A tyrosine stood on a helix in the middle of our site, with acidic side chains and small hydrophobic patches spread around it. It belonged to the target, a DUF6017 domain-containing protein from Bacillota.

Here was the target sequence: MDDPMRIIKQYENYLREKLSIDILIQSNPYEVGRINEIFDLMVDVLCSTAKTIRISGDDKPVDVVKAQFMKIDSGHMEYVLDCLKNQITDIRNVKQYLLATIYNAPLTIDHYYTAKVSYDMAHWKETV

And here was the starting design, a minibinder of 70 residues: NLSEKEIRRKKAEMAALRLARKAVASGVPLEFFLDYHEAKHPGDEEAARMIRKKARELLPELLREFRARR

The predicted pose of the binder on its target:
């Protein structure tokens, strides 16, 4: 039977490479804590032995949640960081906010980029 | 430990992914985002070449995935 700590370490190594965590940290040095928090949460979900995980008030089968989390790449990580940074309302349960944001990211990232392109085009003349 | 060359490549790939996703989501041609990015980051022609090549490679798959979600 495999050592649980060895399996967790294997998931950590896999995710760190897949999500380019080291590059994200290098590019966002003031957000290391937030990056590590998202990373640790993803490891916890992917290593979970629960039957369900509660997301947005709904108990979802863990394999469905894991399948969505496996779609996450470095671009989704940048998106999630921006969502967390730009949240105006008080986030009373950061873990639940992150679970929902990561779970939905494969779908919602399109809307995020539509808005960001509109902003960038309105302000591109101001940057050198 | 990643080499300096590998770090530069991964950064270029992340930028390429970002620009290609912007193009797919907005419907604006990828070339606009590539030209804009190069104007903002002058002086690194190798990075610009890597970003342009990778973004063009990524675009068809990202577009297919975008259409499949609709």
């Amino acid at each position: 039977m495999d050592d649980p700590m060895r399996i967790i370490k294997q998931y950590e190594n896999y995710l760190r490479e897949k999500l380019s965590i080291d590059i994200l940290i290098q590019s966002n040095p003031y957000e290391v804590g937030r990056i590590n928090e998202i990373f640790d949460l993803m490891v916890d979900v992917l290593c979970s032995t629960a039957k369900t995980i509660r997301i947005s008030g709904d108990d979802k089968p863990v394999d469905v949640v894991k399948a969505q989390f496996m779609k996450i790449d470095s671009g989704h990580m940048e998106y999630v960081l921006d969502c967390l940074k730009n949240q105006i309302t008080d986030i009373r349960n950061v873990k639940q906010y992150l679970l929902a944001t990561i779970y939905n990211a494969p779908l919602t990232i399109d809307h995020y980029y539509t808005a960001k392109v509109s902003y960038d085009m309105a302000h591109w003349k101001e940057t050198v | 430990n990643l080499s300096e060359k590998e770090i530069r490549r991964k950064k270029a790939e992340m930028a390429a992914l970002r620009l290609a996703r912007k193009a797919v989501a907005s419907g604006v041609p990828l070339e606009f985002f590539l030209d804009y990015h190069e104007a903002k980051h002058p002086g690194d022609e190798e990075a610009a070449r890597m970003i342009r090549k990778k973004a063009r490679e990524l675009l068809p798959e990202l577009l297919r995935e975008f259409r499949a979600r609709r």

Every structure and every effect on binding was predicted by computer, and none was measured.

The binder's first helix ran from the target's E17 and I23 past that tyrosine, Y113. Its second helix reached the target's M121 and W124, and its third approached the target's D110. At each step, a script made replacements in the best design so far, which I'll call the parent sequence.

Step one paired R21I with Y36F, and with these the binder's predicted engagement with the target was severely impaired. The binder's R21 had formed a salt bridge with the target's D73 and leaned on its Y113, while binder Y36 had touched target W124. The variant could not be placed reliably. Losing the salt bridge was a plausible cause, though the tyrosine's hydroxyl had gone too.

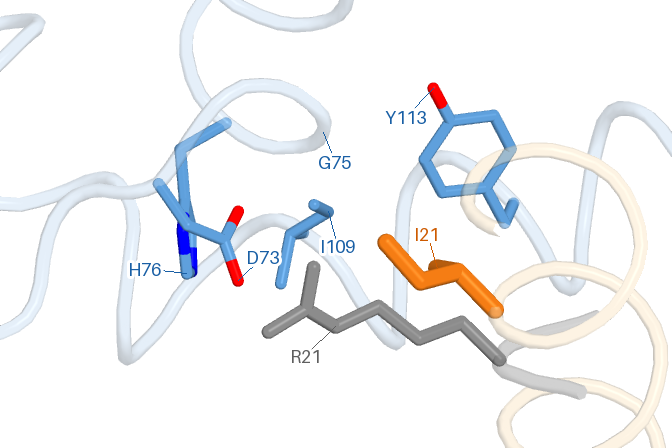
R21I is shown near target D73, I109 and Y113, with the old side chain gray, the new one orange and the target's residues blue. Here and below, any dashes link polar atoms that lie close in one sampled model; the text goes by what most predictions agree on, which may be fewer bonds.

In step two, K10R and R21Y seemed to leave the computed affinity far lower. The binder's K10 had paired with target E17 and rested against target I23. Arginine kept that positive charge, whereas tyrosine at 21 gave one up, so suspicion fell on position 21, although there was no trustworthy complex to inspect.

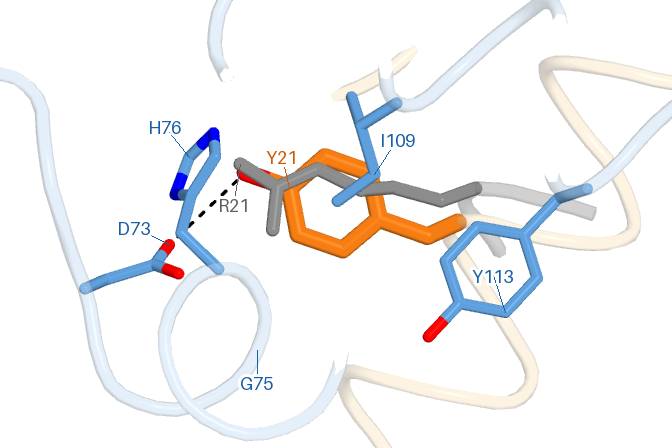
R21Y is shown with target D73, H76 and Y113.

When step three made R69F, predicted binding stayed about where it was. The binder's arginine had offered a salt bridge to target D110 and a hydrogen bond to the backbone of target P106. Phenylalanine lay against target K71 instead, perhaps a roughly even trade of polar contacts for packing. It was not carried forward.

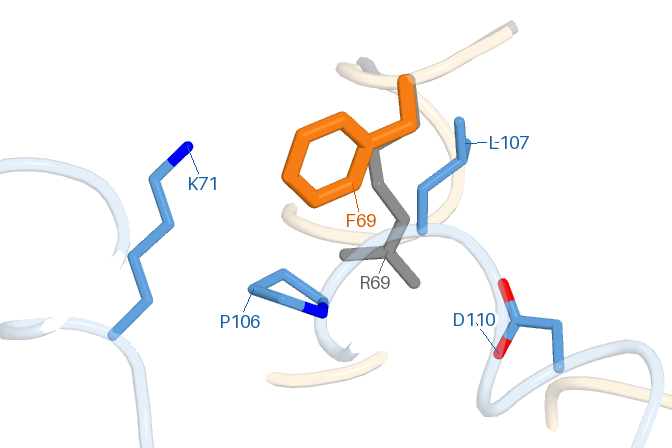
R69F appears with target K71, P106 and D110.

Step four, K22R with Y36V, gave a binder expected to stick far less tightly. Its K22 had stretched along the target's Y113, K116 and V117 and paired with the target's D120. No dependable arrangement emerged for the variant. Arginine's broader tip may have fitted poorly, or valine may have fallen short of target W124; the pair did not let us tell.

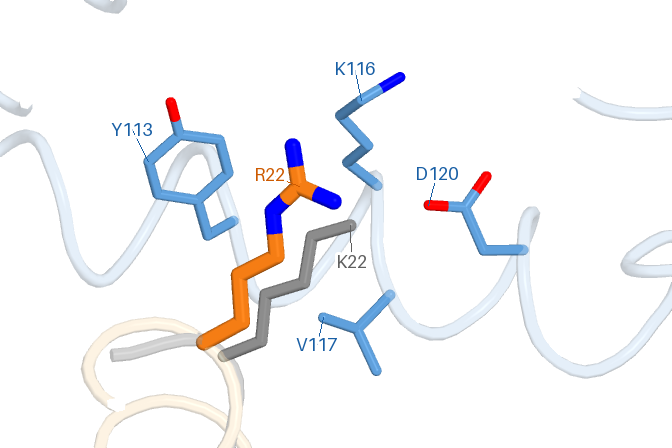
K22R is drawn among target Y113, K116, V117 and D120.

With A39S, in step five, modelled engagement was enhanced. Neither alanine nor serine at this spot on the second helix held a steady contact with the target. Elsewhere, binder K40 gained a hydrogen bond to the backbone of target T127, and binder F32 lost touch with target M121. The contacts gave no clear explanation, but S39 entered the parent sequence.

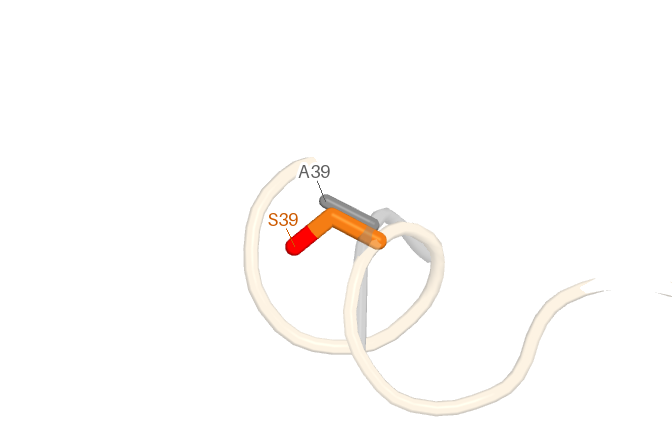
A39S is shown with no target residue close enough to draw.

In step six, R21Q alone appeared to leave predicted affinity far lower. In the parent sequence, this arginine had lain against the target's I109 and Y113 while pairing with its D73. With glutamine, shorter and neutral, no convincing binding mode was found. Here the loss belonged to one position, and it suggested that polarity could not stand in for arginine's charge and reach.

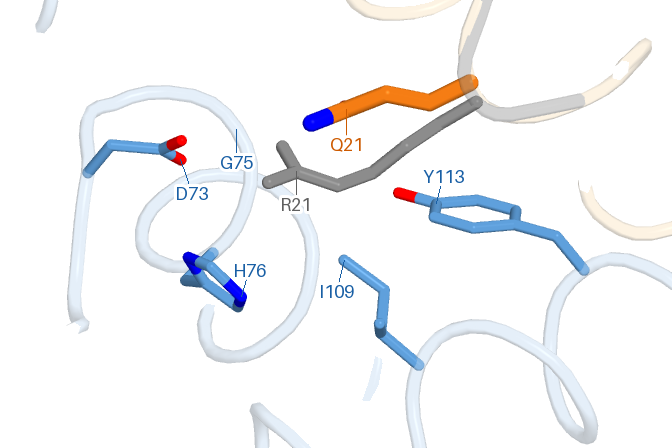
R21Q is seen beside target D73, I109 and Y113.

When step seven made R21F and F66L, computed binding went down sharply. The variant's placement was uncertain, but phenylalanine could not have supplied the salt bridge to target D73. Binder F66, on the third helix, had rested against target D110, so shrinking it may have added to the cost.

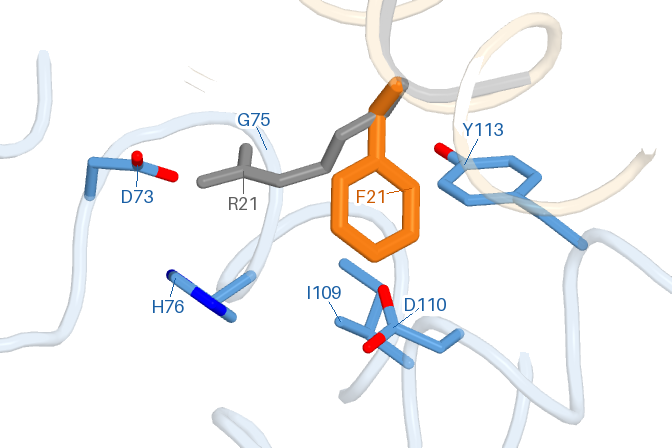
R21F is shown near target D73, D110 and Y113, with the variant laid onto the earlier design's pose.

Put simply, A25G and K40R in step eight made the modelled binder stick less tightly. Glycine kept the backbone hydrogen bond to target T114 but lost alanine's packing against target D110 and Y113. Arginine at 40 did not maintain the lysine's bond to target T127. Either loss could have mattered, as could glycine's tendency to loosen a helix.

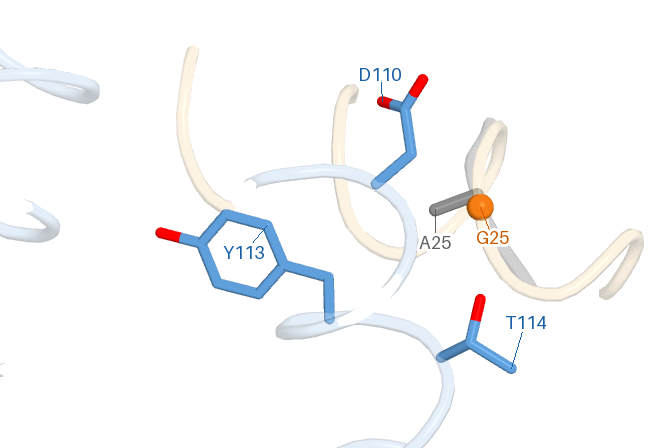
A25G appears with target D110, Y113 and T114.

Once the binder took on K10L and A25L in step nine, its expected engagement was greatly impaired, and it had no well-defined seat on the target. Leucine at 10 could not form the salt bridge with target E17. Leucine at 25 may also have been too large for the space alanine had occupied beside target D110 and Y113.

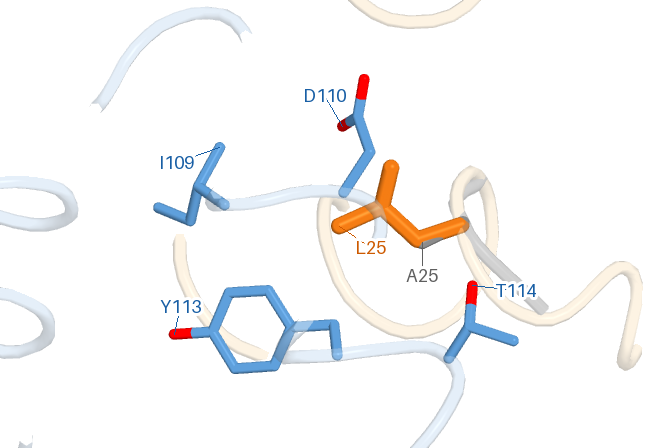
A25L is shown near target D110, Y113 and T114, with the variant laid onto the earlier design's pose.

Step ten, K10R with A25V, seemed to leave predicted affinity far higher. Arginine retained lysine's contacts with target E17 and I23. Valine sat against target D110 and Y113, perhaps filling the space more fully, though the backbone bond to target T114 dropped out. Binder F32 regained target M121, binder Y36 reached target D120, and binder K40 released target T127. Both replacements joined the parent sequence, with the credit undivided.

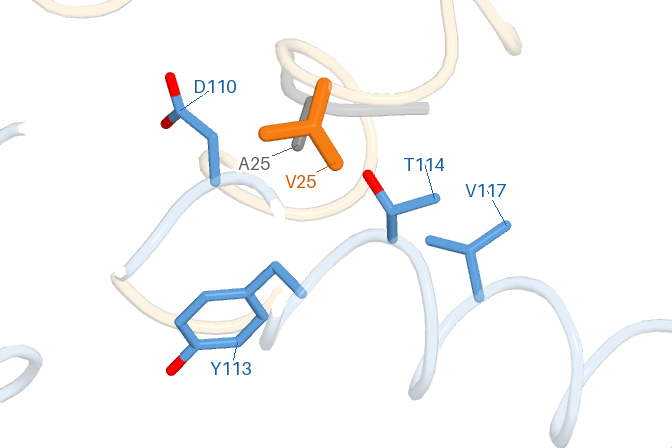
A25V is drawn with target D110, Y113, T114 and V117.

When step eleven made F33L and R70Q, computed binding went up. Leucine kept phenylalanine's contact with target V117 and added target M121, while position 70 had no lasting contact before or after. Binder V28 now touched target V117, binder M14 touched target E78, and the backbone bond to target T114 returned. Among the losses was the salt bridge from binder K22 to target D120. Better hydrophobic packing was a reasonable guess, and both replacements were kept.

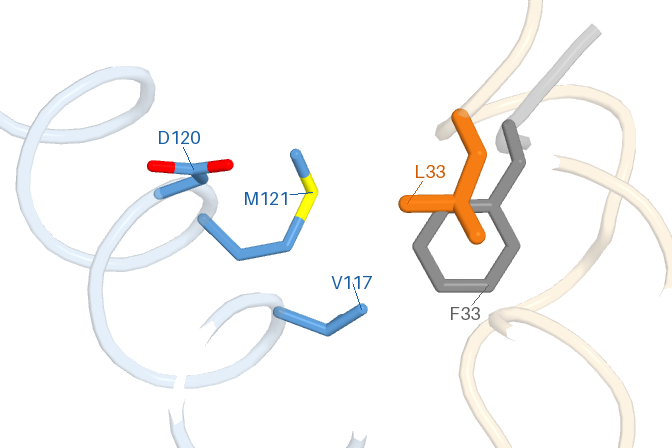
F33L is seen with target V117, D120 and M121.

Step twelve, V25A with F32E, gave a binder predicted to stick much as before. Alanine lost valine's contact with target Y113, and some packing elsewhere slipped. Binder F32 had only grazed target W124, whereas glutamate met target M121 and formed a salt bridge with target K125. A gain may have offset a loss, or both effects may have been small. The parent sequence stood.

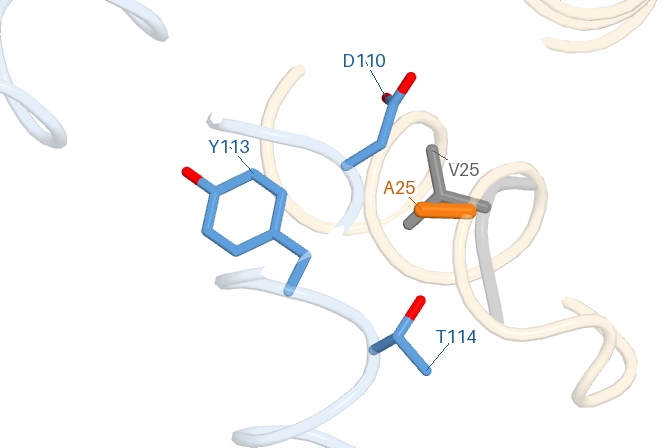
V25A is shown beside target D110, Y113 and T114.

With S26Y, in step thirteen, modelled engagement was badly impaired. The binder's small serine had sat directly against target V117, and the tyrosine variant yielded no credible complex. Most likely, the helices ran too close together there to admit an aromatic ring.

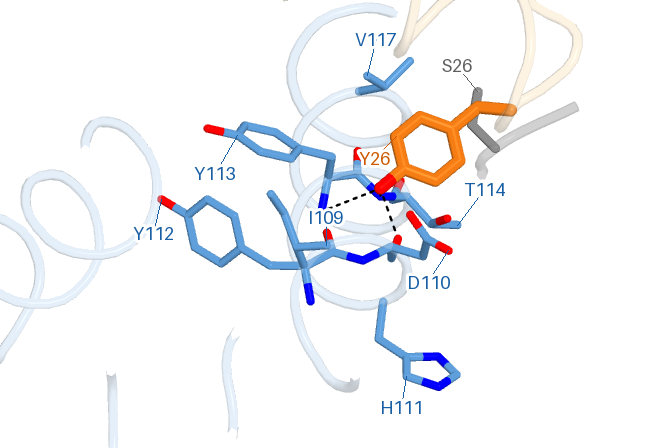
S26Y appears among target D110, Y113, T114 and V117.

In step fourteen, R10K seemed to leave computed affinity where it was. Lysine made the same salt bridge with target E17 and the same contact with target I23, although some packing elsewhere was lost. Either positive residue apparently served, which pointed toward valine as the source of step ten's gain, with step twelve leaving some doubt. The parent sequence kept R10.

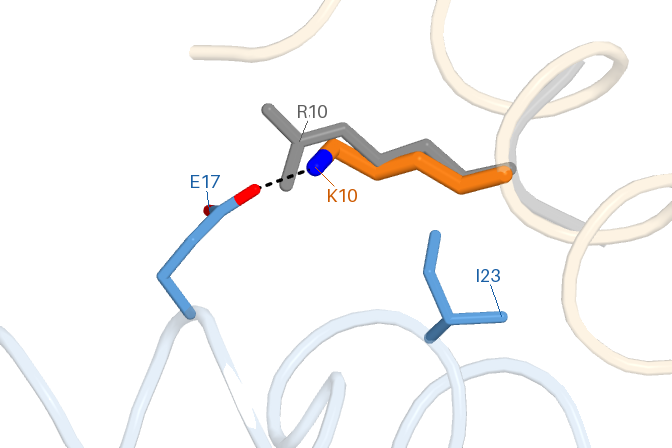
R10K is drawn with target E17 and I23.

When step fifteen made R21K and R69H, predicted binding fell steeply, and no reliable placement remained. The binder's arginines had paired with target D73 and D110, respectively. Since position 69 had earlier tolerated phenylalanine, lysine at 21 was the likelier problem. Perhaps that site needed arginine's flat guanidinium group as well as its charge, though lysine was never tried alone.

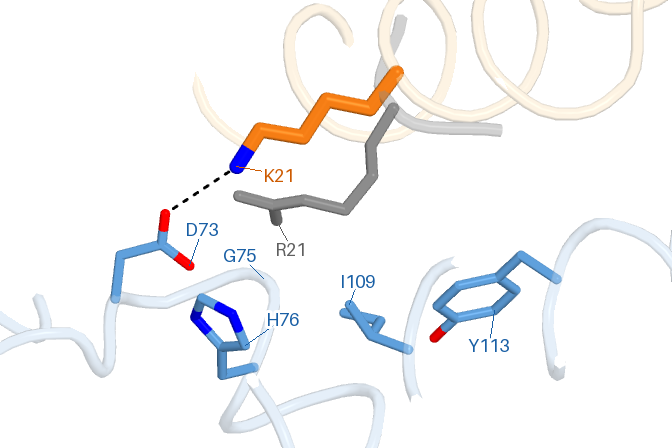
R21K is seen near target D73, I109 and Y113.

Put simply, R18Q in step sixteen made the modelled binder hold on less tightly. Glutamine still lay against target Y113, as arginine had, but the salt bridge to target E78 was gone. With the packing retained, the missing charge pair was the natural explanation.

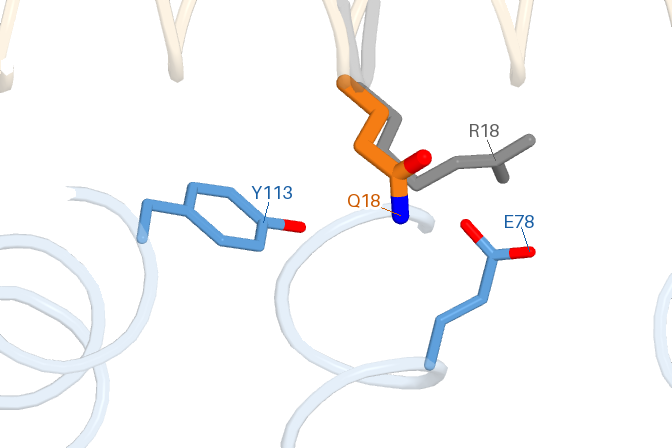
R18Q is shown with target E78 and Y113.

Once the binder took on F66L and R69V in step seventeen, its expected engagement was heavily impaired. Both old side chains had met target D110, one by packing and the other through a salt bridge, and neither successor held any steady contact. Binder M14 also lost target S20. Set beside step three, this suggested that the third helix needed some hold on the target, even if the salt bridge itself was dispensable.

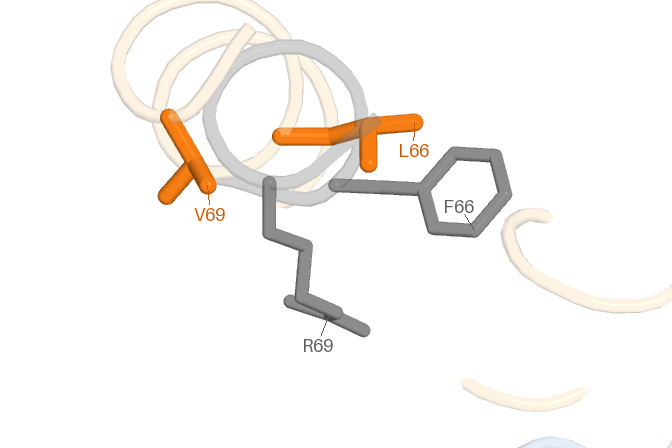
R69V and F66L are shown with the old binder laid onto the new pose and no target residue close enough to draw.

In step eighteen, K22I appeared to leave predicted affinity far lower. Isoleucine touched target Y113 and V117 just as lysine had, and the salt bridge to target D120 was already absent from the parent sequence. However, binder V25 lost its contact with target Y113 and its backbone bond to target T114, and binder M14 lost target S20. The branched side chain may have shifted how the first helix sat.

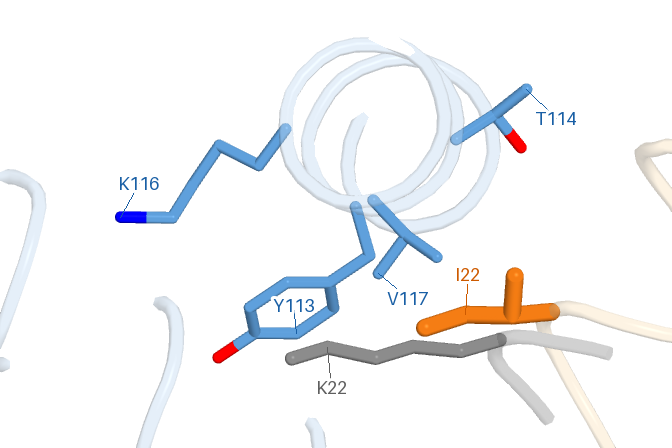
K22I appears with target Y113, T114, K116 and V117.

The best design overall was therefore the parent sequence from step eleven. It carried K10R, A25V, F33L, A39S and R70Q, and was predicted to be far better than the start, with a confidently modelled interface.

Here was its sequence: NLSEKEIRRRKAEMAALRLARKAVVSGVPLEFLLDYHESKHPGDEEAARMIRKKARELLPELLREFRARQ

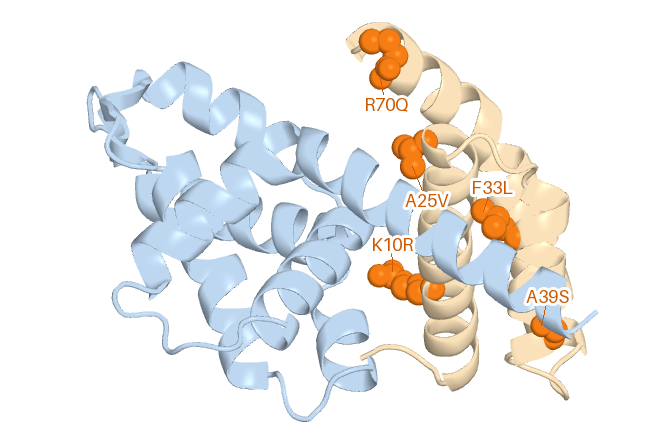
The whole final complex is shown with the target pale blue, the binder pale orange and the side chains that differ from the start as orange spheres.

So what did this target want? The predictions favored a first helix presenting positive charges to the target's acids: arginine or lysine at 10 for E17, arginine at 18 for E78, and above all arginine at 21 for D73. On that same binder helix, I7 and M14 covered the patch around target I23, and the preferred residues were lysine at 22, a compact side chain such as valine at 25, and a small one at 26. The favored design also set binder L33 against target V117 and M121, binder Y36 against target W124, and binder F66 and R69 against target D110.

The predictions argued against replacing the binder's R21, neutralizing its R18, or putting isoleucine at 22 or a large ring at 26. More tentatively, because these came in paired replacements, they discouraged glycine or leucine at 25 and trimming 66 and 69 together.